A glutamate on one of the target's helices sat within reach of three consecutive backbone groups of a nanobody loop, hydrogen bonded to them all. The target was a hybrid cluster protein-associated redox disulfide domain-containing protein from the Terrabacteria group, possibly a single domain of it. Every structure here, and every gain, loss or lack of effect, was estimated by computation rather than measured.

Target sequence: MEKKVTQDMIIADIIAQNPLAVDALMECGMGCITCPASQGESLAEASQVHGLDPEDVEAYVNRYLELVQP

Starting nanobody: DVQLVESGGGLVQPGGSLRLSCAASGRTFSIFLMGWFRQAPGKEREFIGAIASRSGSIYYALSEKGRFTISRDNSKNTLYLQMNSLRPEDTAVYYCAAIVFEPHSPDPVKDYWGQGTLVTVSS

Predicted starting complex, target first:
Amino acid sequence: MEKKVTQDMIIADIIAQNPLAVDALMECGMGCITCPASQGESLAEASQVHGLDPEDVEAYVNRYLELVQP
Amino acid sequence: DVQLVESGGGLVQPGGSLRLSCAASGRTFSIFLMGWFRQAPGKEREFIGAIASRSGSIYYALSEKGRFTISRDNSKNTLYLQMNSLRPEDTAVYYCAAIVFEPHSPDPVKDYWGQGTLVTVSS
């Protein structure tokens, strides 16, 4: 199955296309993911702000979505 | 290093109820999602529902509206699936699964699966 989320995607677009991604991102420590300031950032940028490797977050979010939205 | 063990399966009559348990052990602090799946003979594995470890948010597959309930022990080491109004088509092996997320590790995302517990719904 094709990846639903990539690290270069903008947070607002990720959430619009995959609403359950909000829960995944908040679970890994990105608590302000729904704030206006975060909406224009890429997943990579947001991950780095929170001290997370973008590749790790991308892998986790996609696996999370695969399980909850097969 | 996470082990998942399902229990509570068995034979039940149509209309009956059964509660499945999934005991997690090992490095359980790294579990970010736990969920229930099932696989009937000759069919693909089917998602039932899941619970997020930190928030406690619960998600159900659309097809399982209202008959199945996911809950968690206060200790967060045991996941439950309460199944009510069981039907013969619910016959399957039921699996517990977990996503472990350990950022900055060589393999930061891993899935763990239990051995499965058989539920048979028959007269």

Numbering runs sequentially along each chain, without an antibody scheme, which makes that glutamate E27. Each design was made from the best nanobody so far, the baseline, and compared with it. All replacements were in the nanobody.

The first design, V109I, enlarged a CDR3 valine that rested against target A59, Y60 and R63. Predicted affinity decreased. The isoleucine touched target D56 in place of R63, and nanobody H104 lost its backbone hydrogen bond to D56. The extra carbon may have nudged the loop out of position.

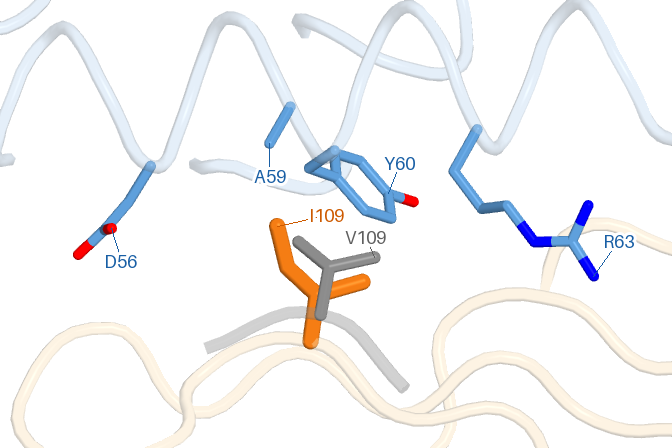
V109I beside target D56, A59, Y60 and R63, with the old side chain gray, the new one orange and target residues blue. Here and below, any dashes link polar atoms that lie close in one sampled model; the text counts only contacts that most of the models share.

R54Y and S57D came together in CDR2, where the arginine hydrogen bonded to target E27 and the serine grazed target D23. The pair was predicted to be tolerated, and the baseline stayed. The tyrosine kept the backbone bond to E27, which needs no particular side chain. The aspartate put a like charge beside D23, with no evident net cost.

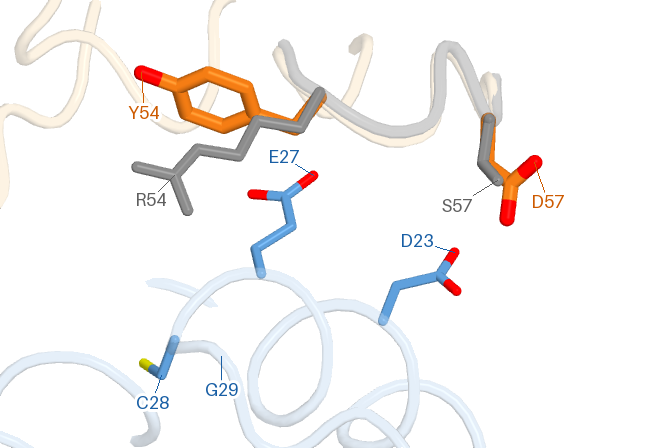
R54Y and S57D near target D23, E27, C28 and G29.

P103I replaced a CDR3 proline that lay against target L52. Predicted affinity was far lower, and the nanobody could no longer be placed reliably on the target. Proline restricts the backbone, so it may have held a loop shape that isoleucine could not.

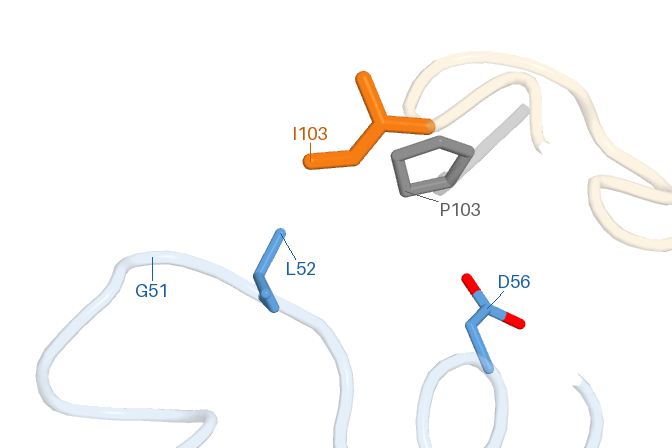
P103I with target G51, L52 and D56.

A52G removed a CDR2 methyl group that touched target E27. This was predicted to be harmless, though it was not carried forward. Glycine made only glancing contact with E27, suggesting that the methyl contributed little.

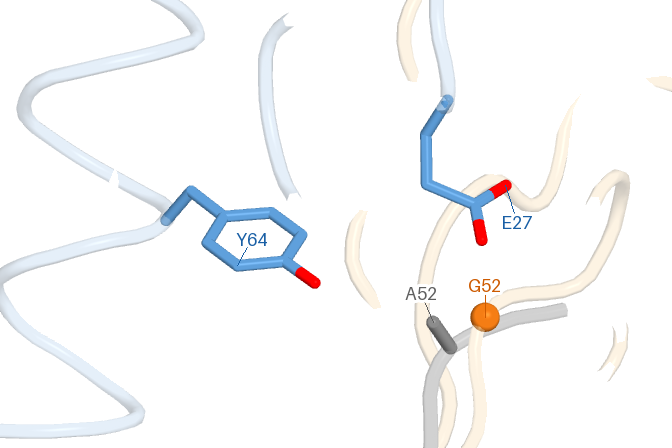
A52G beside target E27 and Y64.

I99D and V109H changed two CDR3 residues, the isoleucine lying on target Y60, R63 and L67 and the valine on A59, Y60 and R63. The combination was predicted to be severely damaging, and no dependable bound arrangement emerged. Polar groups were probably a poor match for this helix face, although the design could not separate their effects.

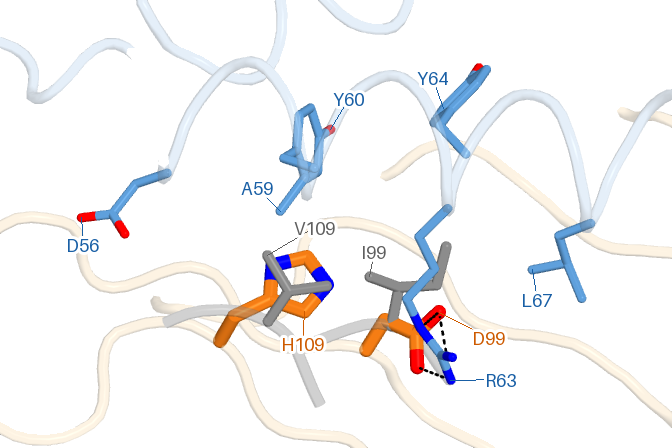
I99D and V109H along target D56, A59, Y60, R63, Y64 and L67.

F101I exchanged the CDR3 ring that met target C28, D56 and Y60 for a branched side chain. Predicted affinity decreased sharply. The modelled complex was too uncertain to read contacts from, but a smaller residue plausibly failed to span the surface that the flat ring had covered.

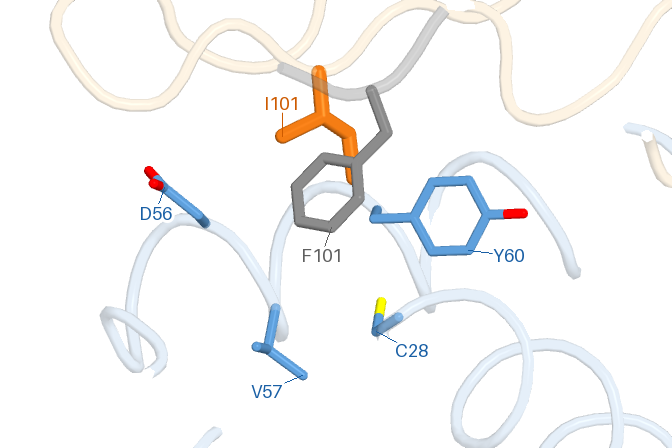
F101I among target C28, D56, V57 and Y60.

In CDR1, F32L replaced a ring in contact with target E27, C28 and Y60. Predicted affinity increased, and this design became the baseline. Leucine touched the same residues, while nanobody H104 lost its backbone bond to target D56 and nanobody V109 let go of target R63. Those contacts do not explain the gain, though a smaller side chain may have fitted more comfortably.

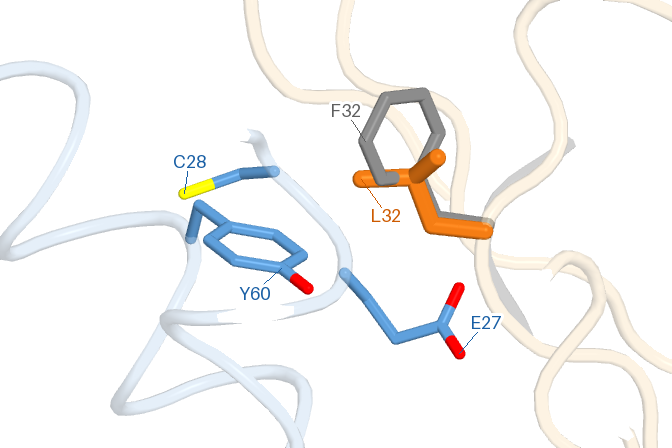
F32L against target E27, C28 and Y60.

I99F put a ring in place of the isoleucine, which now touched target Y60, R63, Y64 and L67. The replacement was predicted to be harmful. Phenylalanine kept only L67, and the nanobody's framework residues F37 and F47 both lost contact with that leucine. The ring seems to have been an awkward shape for the space.

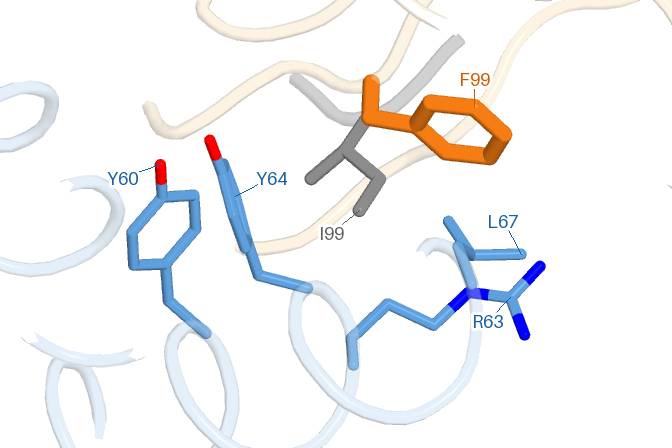
I99F with target Y60, R63, Y64 and L67.

S57K lengthened a CDR2 serine that had no consistent contact with the target. Predicted affinity was higher, so the lysine joined L32 in the baseline. It lay against target D23 and formed a salt bridge with it. Reach and positive charge probably supplied an attraction that neither serine nor the earlier aspartate could offer.

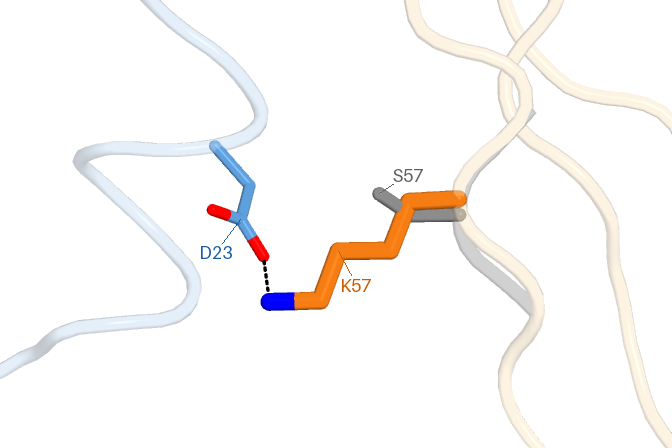
S57K next to target D23.

L32F returned phenylalanine to CDR1, where leucine had been touching target E27, C28 and Y60. Predicted affinity decreased, and leucine stayed. The ring met the same partners, but nanobody I99 lost target Y60 and Y64, and nanobody A52 lost target E27. Bulk here may have disturbed the neighbouring packing.

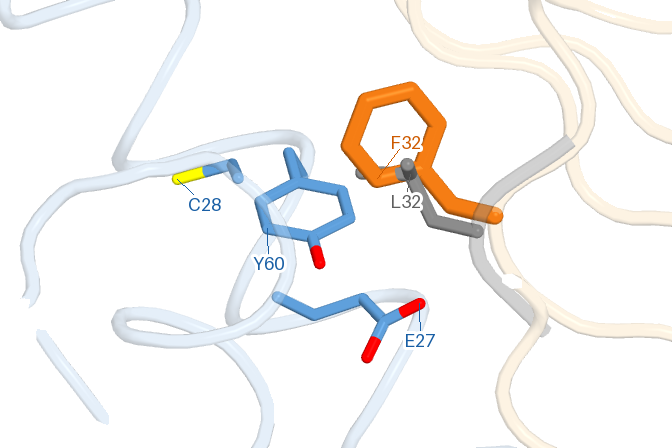
L32F beside target E27, C28 and Y60.

I99F was then tried with K57 present, again replacing an isoleucine seated on target Y60, R63, Y64 and L67. Predicted affinity was lower. This time the ring kept all those partners, so the contacts gave no explanation. Together, the two attempts suggested a preference for an aliphatic shape.

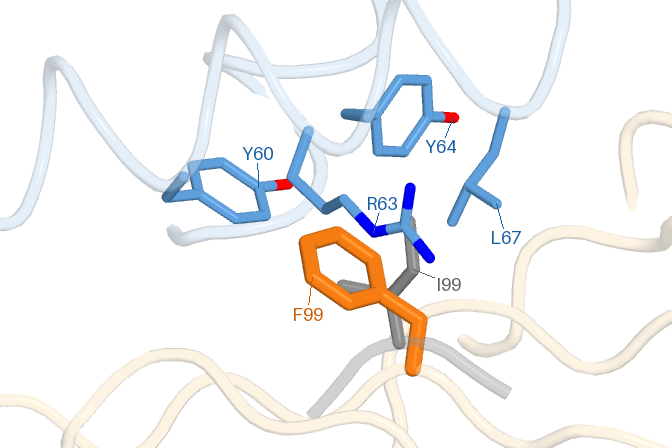
I99F in the K57 nanobody, with target Y60, R63, Y64 and L67.

The next design combined L33Y, at a CDR1 leucine lying on target Y64, L67 and V68, with A52T, at the alanine touching target E27. It was predicted to be very harmful. Tyrosine kept the leucine's partners, threonine only brushed E27 and Y64, and nanobody Y59 lost its packing against Y64. Both new residues were larger and more polar, so crowding is plausible, but neither can be blamed alone.

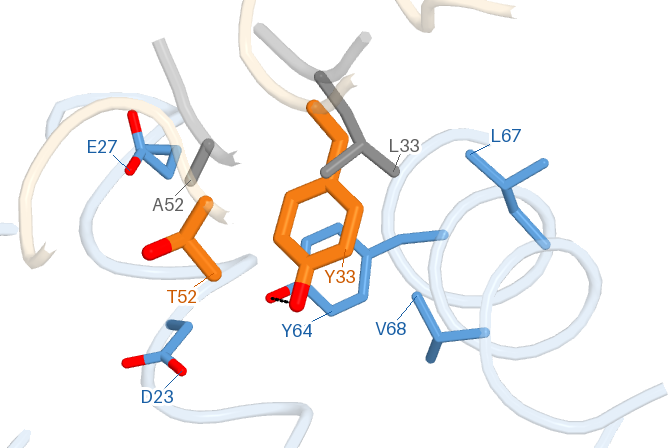
L33Y and A52T near target D23, E27, Y64, L67 and V68.

P108A replaced the CDR3 proline that leaned on target D56. Predicted affinity was essentially unchanged, and the baseline kept its proline. Alanine preserved the contact, so the ring apparently mattered little at this point in the loop.

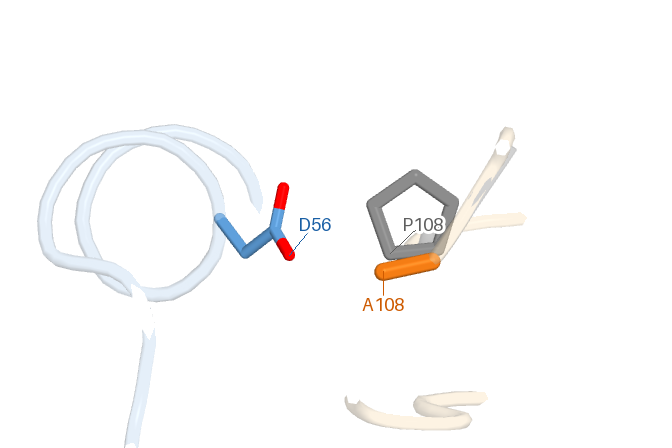
P108A next to target D56.

S53R placed a long, positive side chain at a CDR2 serine whose backbone hydrogen bonded to target E27. A large decrease in predicted affinity followed. The bond disappeared, and arginine hardly touched the glutamate despite their opposite charges. A small residue was probably needed to let the backbone approach.

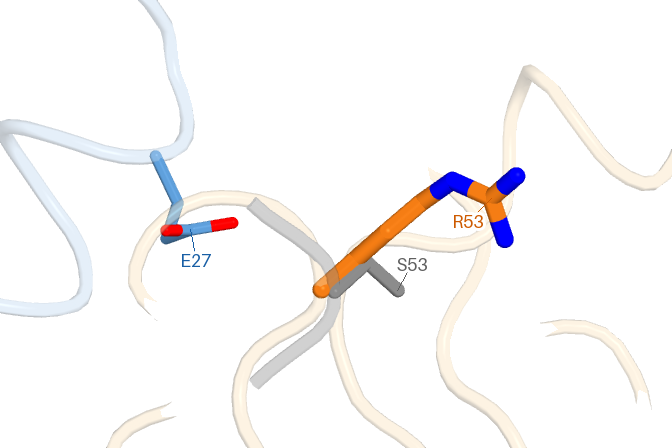
S53R beside target E27.

I99D, now on its own, put an acid where isoleucine contacted target Y60, R63, Y64 and L67. It was predicted to be highly damaging. Aspartate touched only R63, without forming a salt bridge. The likely costs were lost hydrophobic packing and a charge partly withdrawn from water.

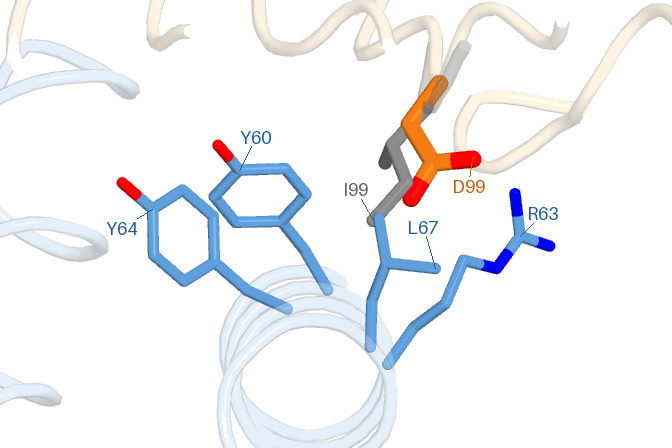
I99D facing target Y60, R63, Y64 and L67.

S55G and Y59K were paired in CDR2. The serine hydrogen bonded to target E27, while the tyrosine lay across target L20, D23, Y64 and V68 and hydrogen bonded to D23 and Y64. Predicted affinity decreased. Glycine made no lasting contact, and lysine kept L20 and formed a salt bridge with D23 but gave up Y64 and V68. Nanobody L33 also lost target L67 and V68. The new charge pair apparently could not repay the combined losses.

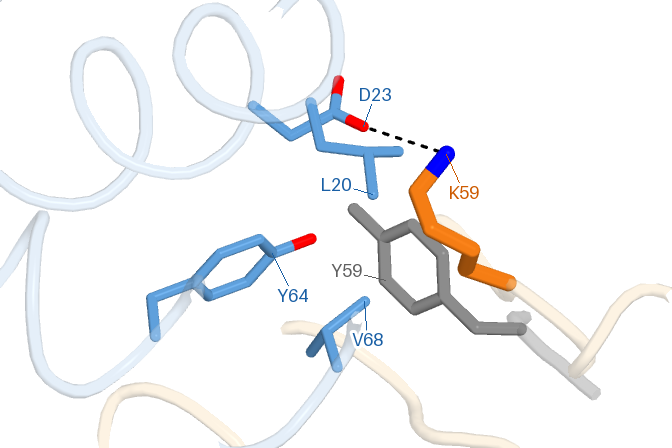
Y59K with target L20, D23, Y64 and V68.

L32M and I99L exchanged one nonpolar side chain for another at two sites, the first touching target E27, C28 and Y60 and the second Y60, R63, Y64 and L67. The pair was predicted to be advantageous and entered the baseline. Both residues kept their partners, so the contacts did not account for the gain. A subtly better fit around Y60 is possible, from either replacement or both.

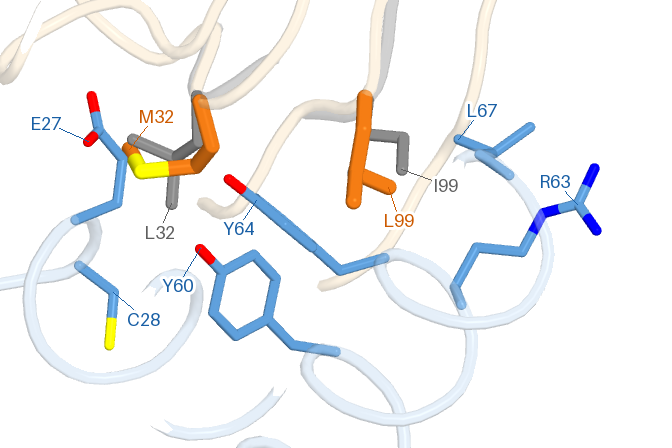
L32M and I99L among target E27, C28, Y60, R63, Y64 and L67.

L99Y and V109H brought two polar rings into CDR3, where leucine met target Y60, R63, Y64 and L67 and valine met A59 and Y60. Predicted affinity was lower. Histidine added a hydrogen bond to the backbone of target D56, but tyrosine missed Y64, and nanobody F37 and F47 lost L67. This echoed the first I99F design and hinted at trouble with a ring at 99, though histidine may have shared the blame.

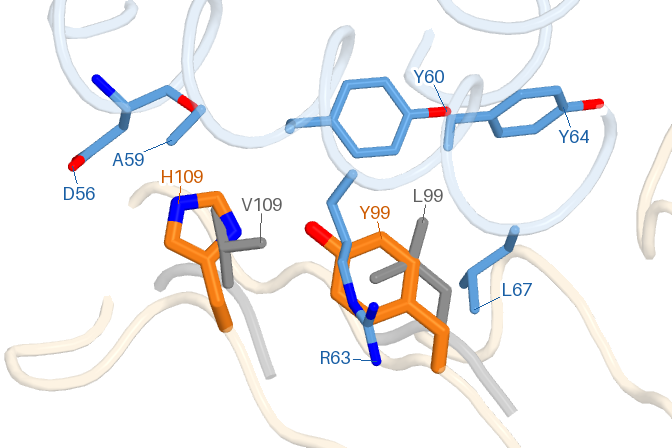
L99Y and V109H along target D56, A59, Y60, R63, Y64 and L67.

The best design overall carried F32M, S57K and I99L relative to the start. Its predicted affinity was far higher than the starting nanobody's, and its interface was modelled with confidence.

Final nanobody: DVQLVESGGGLVQPGGSLRLSCAASGRTFSIMLMGWFRQAPGKEREFIGAIASRSGKIYYALSEKGRFTISRDNSKNTLYLQMNSLRPEDTAVYYCAALVFEPHSPDPVKDYWGQGTLVTVSS

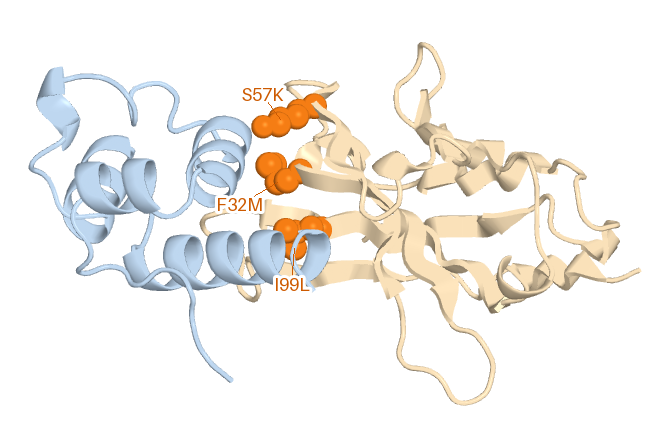
The whole final complex, with the target pale blue, the nanobody pale orange and the side chains that differ from the start as orange spheres.

The predictions favored a binder that covered the target's Y60, Y64, L67 and V68 with nonpolar side chains of the proper shape. On the nanobody, that meant leucine or isoleucine at 99 and leucine or methionine at 32, supported by L33 and the framework's F37 and F47. CDR3 did best keeping the ring of F101, the proline at 103 and the compact V109, with nanobody D111 pairing with target R63. Position 108 also accepted alanine.

Around the target's acids, the predictions favored a CDR2 backbone close to E27, with serine at nanobody positions 53 and 55, and lysine at 57 reaching target D23 alongside the nanobody's Y59. The things to avoid were rings at 32 or 99, an acid at 99, arginine at 53 and added bulk at 33 and 52 together. A positive charge was predicted to help where it added a salt bridge without displacing a residue already well engaged with the target.